# Substitutions in a nanobody against translation initiation factor IF-1

The target is translation initiation factor IF-1 from Synechococcus sp.: MSKEDAIEMEGVVTESLPNAMFRVDLDNGFNVLAHISGKIRRNYIKILPGDRVKVELSPYDLNKGRITYRLKKK

The binder starts as this nanobody, numbered sequentially along its chain: QLQLVESGGGLVQAGGSLRLSCTASGSILNMGWFRQGPGKEREFVAVINVGNGGTYYVDSVKGRFTISRDNAKNTLYLQMNSLKSEDTAVYYCAAQVSYSGPLDYWGKGTRVTVSS

All structures and binding effects here are computed rather than measured, and may be mistaken.

## S100D

Is S100D a gain, a loss or neutral for binding?

Neutral, by prediction. Like the serine it replaces, the binder's Asp100 only grazes target Lys64, so the opposite charges apparently gain little from each other. Binder Tyr99 picks up packing against target Asn63, but the starting sequence remains the working design.

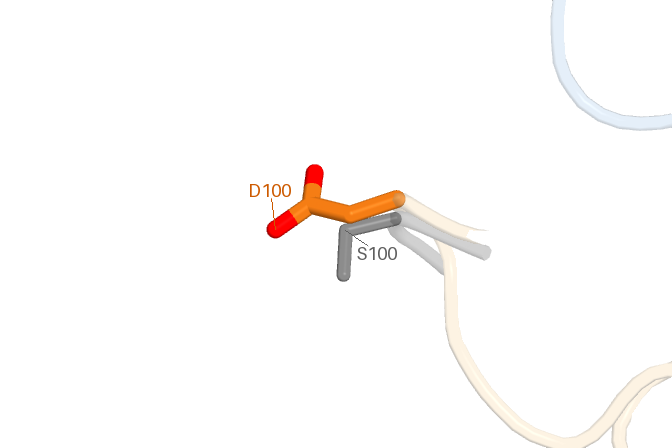
S100D, with the old side chain gray and the new one orange; target residues, blue in other close-ups, are too distant to appear. Here and below, any dashes link polar atoms that lie close in one sampled model; the description keeps to bonds found in a majority of the models.

## N49V/Q96S

Is N49V/Q96S worth synthesizing if the goal is tighter binding?

No, it is predicted to bind far worse. In the working design, Asn49 rests against target Phe30 and Gln96 hydrogen-bonds to target Asp61. The variant cannot be placed reliably on the target. Serine may be too short to reach the aspartate, though either substitution could be responsible.

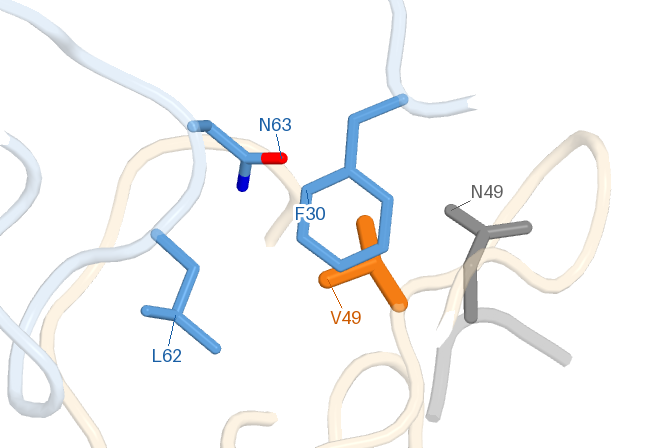
N49V beside target Phe30, Leu62 and Asn63.

## P102K

Is the P102K variant a stronger binder than the working design?

Yes, it is modelled as stronger, and P102K is carried forward. Binder Pro102 only brushes target Tyr60, whereas lysine lies against target Asp61, where a flexible, positive side chain plausibly suits the acid. Binder Ser98 also gains a backbone hydrogen bond to target Asn63, while binder Gln96 loses its bond to Asp61.

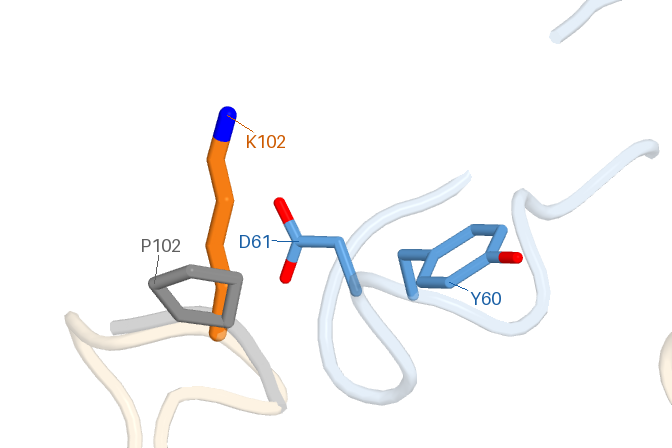
P102K with target Tyr60 and Asp61.

## K102V/L103V

Is K102V/L103V going to bind the target worse?

Yes, far worse in the prediction, with no dependable pose. The binder gives up the lysine that meets target Asp61. It also loses Leu103, which packs against target Tyr60 and shares a backbone-to-backbone hydrogen bond with it. Two short, branched valines may fit this stretch poorly, but this step cannot separate their effects.

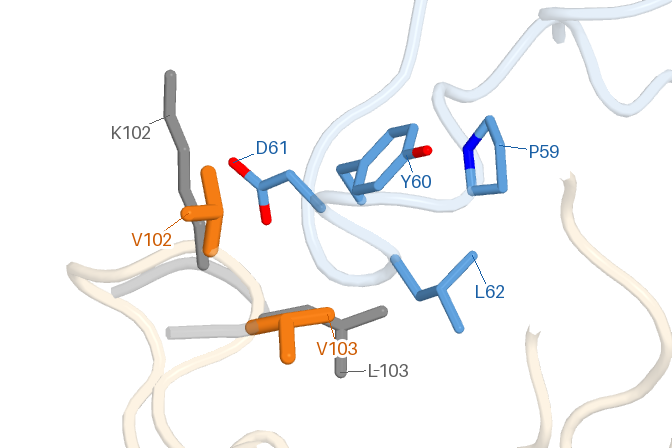
K102V/L103V with target Pro59, Tyr60, Asp61 and Leu62.

## L103W

Does L103W reduce the binder's affinity for the target?

Yes, predicted affinity falls sharply, and no clear binding arrangement emerges. Tryptophan keeps binder position 103 hydrophobic, but its rigid double ring may not fit where leucine meets target Tyr60 with the two backbones close enough to bond.

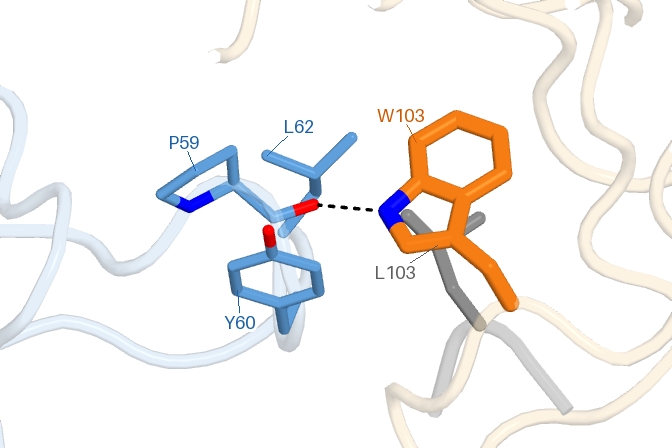
L103W near target Pro59, Tyr60 and Leu62.

## L103H

Does L103H count as a gain, a loss or neutral for binding?

A predicted loss. Histidine is smaller than tryptophan, yet this variant's placement is also uncertain. A flat, polar ring is probably a poor stand-in for the binder's aliphatic leucine against target Tyr60.

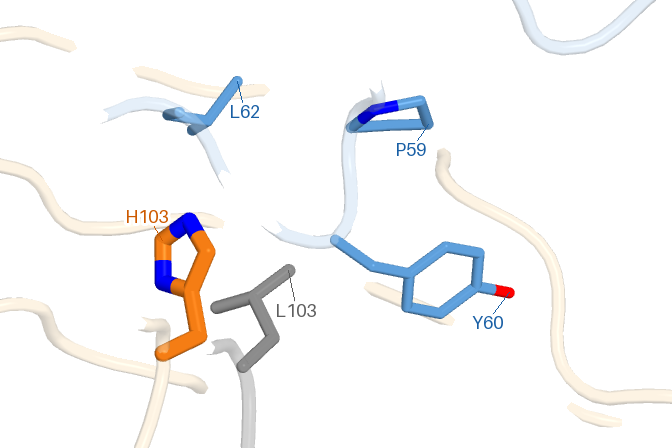
L103H alongside target Pro59, Tyr60 and Leu62.

## Y99N/K102N

Is Y99N/K102N worth making for tighter binding?

No, it is expected to bind worse. Binder residue 99 keeps its backbone hydrogen bond to target Asn63, and binder Asn102 still touches target Asp61, so the contacts alone do not explain the drop. Losing the positive charge beside the aspartate may matter, as may losing the tyrosine ring.

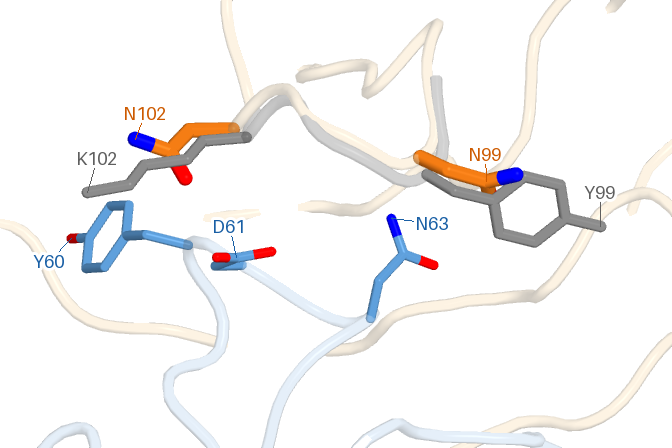
Y99N/K102N with target Tyr60, Asp61 and Asn63.

## Y56L/L103V

Does Y56L/L103V bind more strongly than the working design?

No, it is computed to be much weaker and has no trustworthy pose. Both substitutions shrink binder side chains that provide packing: Tyr56 against target Ile7 and Met9, and Leu103 against target Tyr60. Staying hydrophobic seems insufficient at one or both sites.

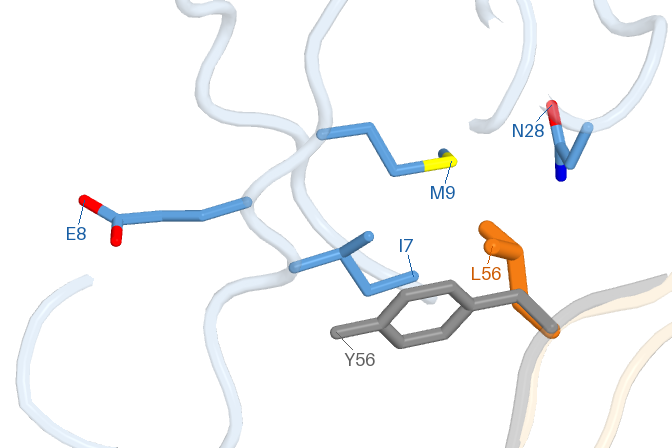
Y56L, laid onto the earlier design's pose, with target Ile7, Glu8, Met9 and Asn28.

## T55I

Will the T55I variant bind the target worse?

No, it is predicted to bind about equally, and the working design keeps threonine. Binder residue 55 hydrogen-bonds to target Asn28 through its backbone, which isoleucine does too, probably explaining the tolerance. Binder Gln96 loses a bond to the backbone of target Leu62 without evident cost.

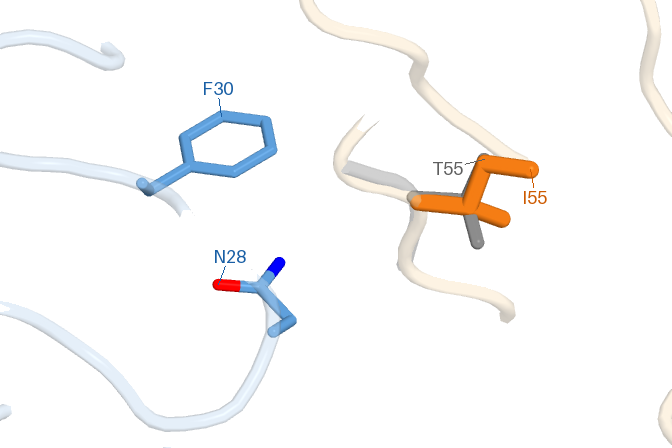
T55I beside target Asn28 and Phe30.

## Y56R

Does Y56R lower affinity for the target?

Yes, computed affinity drops steeply, and the binder's position becomes uncertain. Its Tyr56 ring had covered Ile7 and Met9, nonpolar residues on a target strand. Arginine puts a flexible, charged group there, which likely suits that patch poorly.

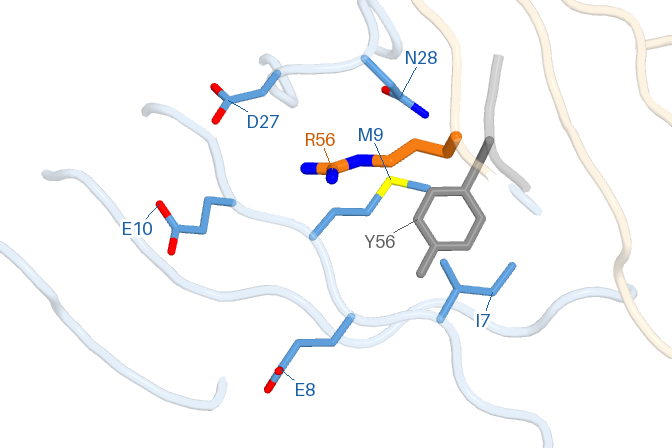
Y56R with target Ile7, Glu8, Met9, Glu10, Asp27 and Asn28.

## I28A

For binding, is I28A a gain, a loss or neutral?

A predicted gain, so it joins P102K in the working design. Neither isoleucine nor alanine at binder position 28 makes lasting contact with the target, but binder Gln96 regains its hydrogen bond to target Asp61. The benefit is presumably indirect, perhaps through how the binder's loops settle.

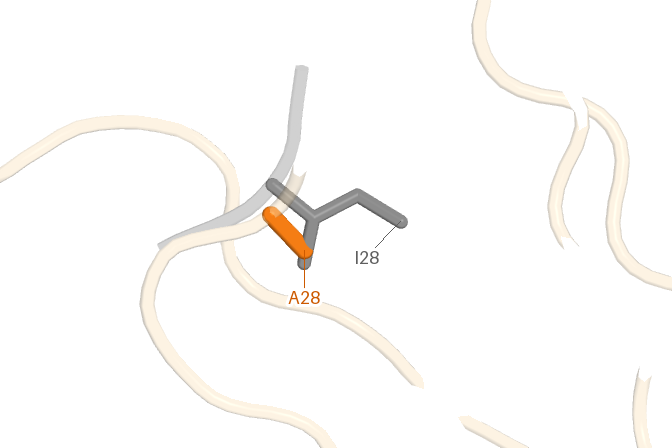
I28A, with no target residue near enough to show.

## L103V

Is L103V alone worth synthesizing for tighter binding?

No, it is modelled as binding far worse, without a reliable pose. Valine is a carbon shorter than the binder's Leu103 and branches next to the backbone, so it may miss target Tyr60 or disturb the backbone bond to it. This substitution could be enough to explain both earlier pairs containing it, though their other substitutions may also hurt.

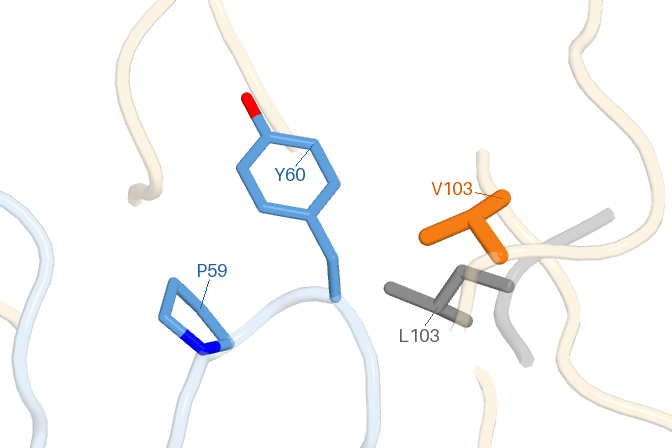
L103V, laid onto the earlier design's pose, with target Pro59 and Tyr60.

## N30P/N52M

Is N30P/N52M a stronger binder than the working design?

No, it is predicted to be far weaker, and no convincing complex forms. Binder Asn30 had rested on target Leu62, while binder Asn52 touched target Gly29 and hydrogen-bonded to its backbone. Methionine's side chain cannot donate that bond, and proline constrains the binder's backbone; either could do the damage.

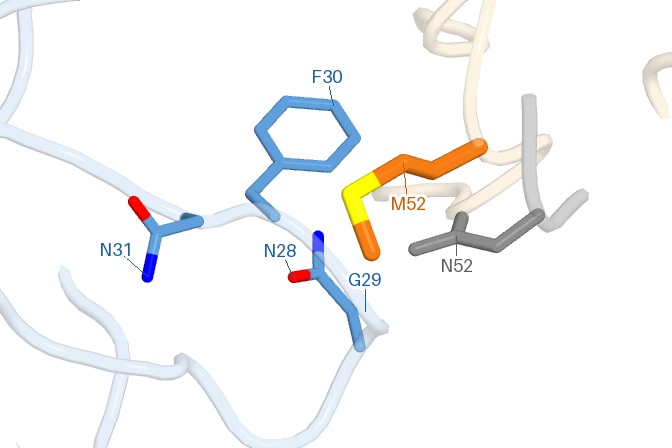
N52M with target Asn28, Gly29, Phe30 and Asn31.

## N30V

Is N30V going to bind the target worse?

Yes, weaker binding is expected. Binder residue 30 trades contact with target Leu62 for target Phe30. Binder Gln96 loses its hydrogen bonds to target Asp61 and the Leu62 backbone, and binder Tyr99 loses its backbone bond to target Asn63. Valine seems to win one contact while unsettling the hold on this target loop.

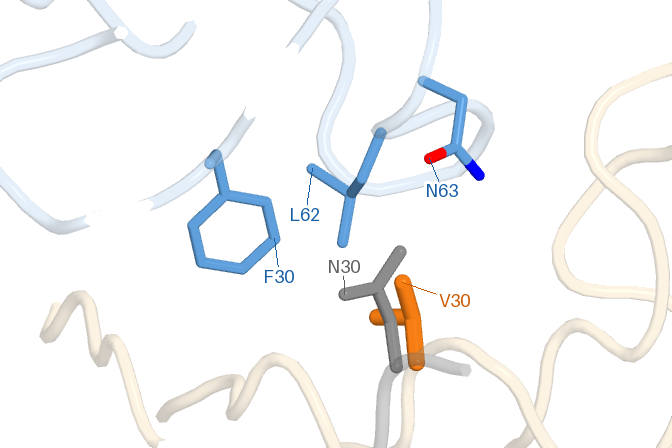
N30V near target Phe30, Leu62 and Asn63.

## G54A/L103M

Does G54A/L103M reduce the binder's affinity?

No, predicted affinity increases, and both substitutions are kept. Binder Gly54 only skims target Asn28 and Phe30, whereas alanine, with its added methyl, settles against target Gly29 and Phe30. Binder Met103 preserves the packing and backbone bond with target Tyr60 and also reaches target Leu62, although binder Tyr99 loses its bond to target Asn63.

Methionine's flexible, unbranched chain may fit where valine and the rings do not. Neither substitution is tested alone, however, so the credit belongs to the pair.

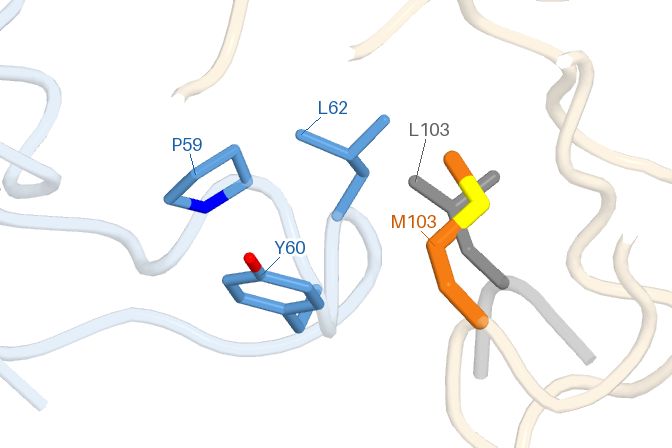
L103M with target Pro59, Tyr60 and Leu62.

## N30R

Should N30R be called a gain, a loss or neutral?

A large predicted loss. Like the asparagine in the working design, Arg30 touches target Leu62 and hydrogen-bonds to target Asn63. Elsewhere, binder Gln96 loses its bonds to target Asp61 and Leu62, and binder Met103 parts from Leu62, though binder Tyr99 recovers its bond to Asn63. The long, charged side chain may be accommodated at its neighbours' expense.

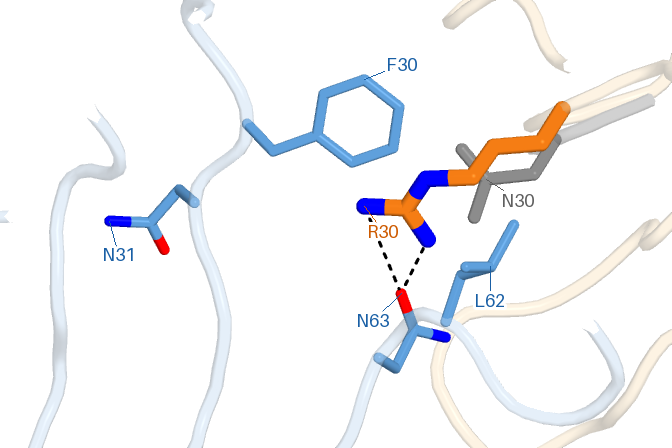
N30R with target Phe30, Asn31, Leu62 and Asn63.

## N30H

Is N30H worth synthesizing if tighter binding is the aim?

Yes, it is predicted to bind better, and it enters the working design. Binder His30 gives up the hydrogen bond to target Asn63 but lies against both target Phe30 and Leu62. Its compact ring seems to bridge them while sparing the binder's Gln96 bonds, which valine and arginine both disrupt. Binder Met103 does lose contact with Leu62.

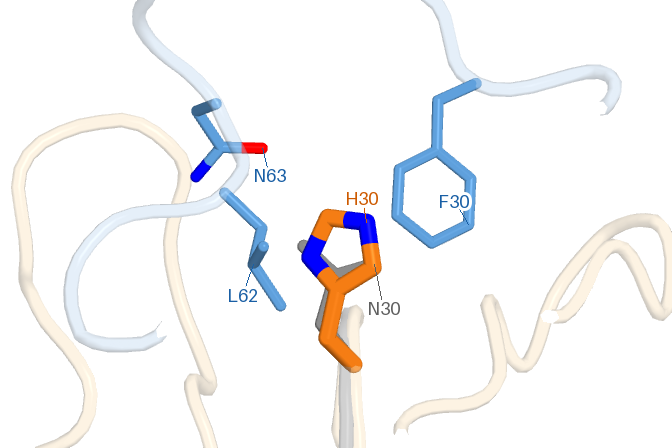
N30H beside target Phe30, Leu62 and Asn63.

## S98L/Y99P

Does S98L/Y99P make a stronger binder than the working design?

No, a much weaker one by prediction. Binder Pro99 retains the backbone bond to target Asn63, but binder Leu98 loses the one serine made and finds no stable contact. Binder Gln96 also loses its bonds to target Asp61 and Leu62, and binder Phe44 its backbone bond to target Asp5. Added bulk, proline's rigidity or both may reshape the binder's loop.

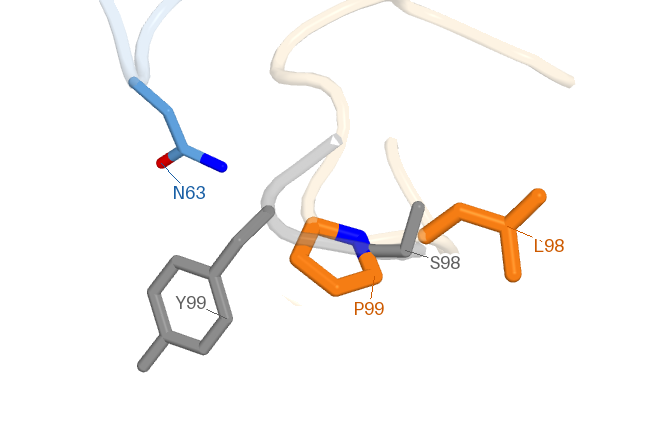
S98L/Y99P with target Asn63.

## Y56F/G101D

Will Y56F/G101D bind the target worse?

Yes, it is computed to bind worse. Binder Phe56 still covers target Ile7 and Met9, and binder Asp101, like glycine, makes only glancing contact with target Asp61 and Asn63. Binder Phe44 loses its backbone bond to target Asp5. Repulsion from Asp61 is a possible cause, but so is losing glycine's flexibility or tyrosine's hydroxyl.

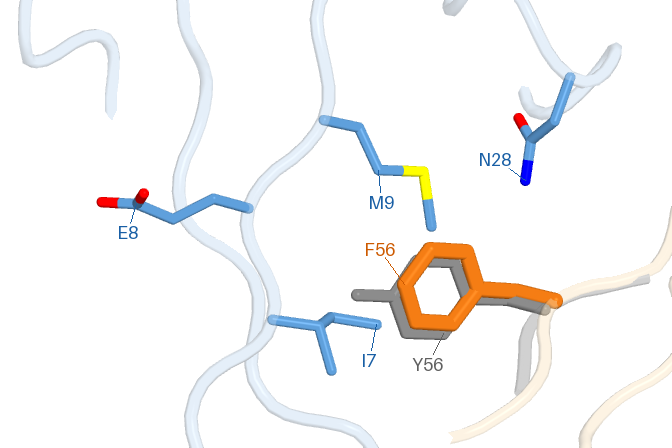
Y56F with target Ile7, Glu8, Met9 and Asn28.

## I28A/N30H/G54A/P102K/L103M

The best design overall carries these substitutions and is predicted to bind far better than the start, with a confidently modelled interface: QLQLVESGGGLVQAGGSLRLSCTASGSALHMGWFRQGPGKEREFVAVINVGNGATYYVDSVKGRFTISRDNAKNTLYLQMNSLKSEDTAVYYCAAQVSYSGKMDYWGKGTRVTVSS

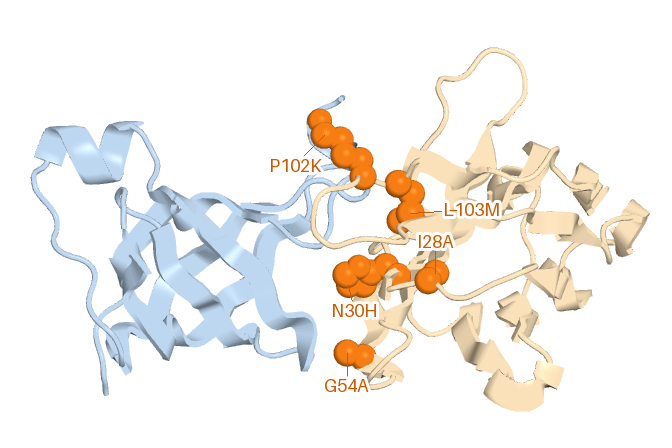
The whole final complex, with the target pale blue, the binder pale orange and side chains that differ from the start as orange spheres.

What does this target want from a binder?

The predictions favor a close fit around the target loop from Pro59 to Asn63. Binder Phe34, Trp106 and Met103 pack around target Tyr60, and binder Arg42 hydrogen-bonds to it. Binder position 103 does best with leucine or methionine, and 102 with lysine beside target Asp61. The binder's Gln96 and the backbones of its residues 98 and 99 supply further hydrogen bonds to this loop.

Around target Phe30, they favor a compact histidine ring at binder position 30 and a small alanine at 54, the latter tested only with Met103. An aromatic residue at binder position 56 covers target Ile7 and Met9, with tyrosine the best supported. Alanine is preferred at binder position 28, while S100D and T55I make little difference.

In the binder, the predictions argue against valine, histidine or tryptophan at 103, valine or arginine at 30, and arginine at 56. The paired losses also suggest caution in changing Asn49, Asn52, Gln96, Ser98, Tyr99 or Gly101.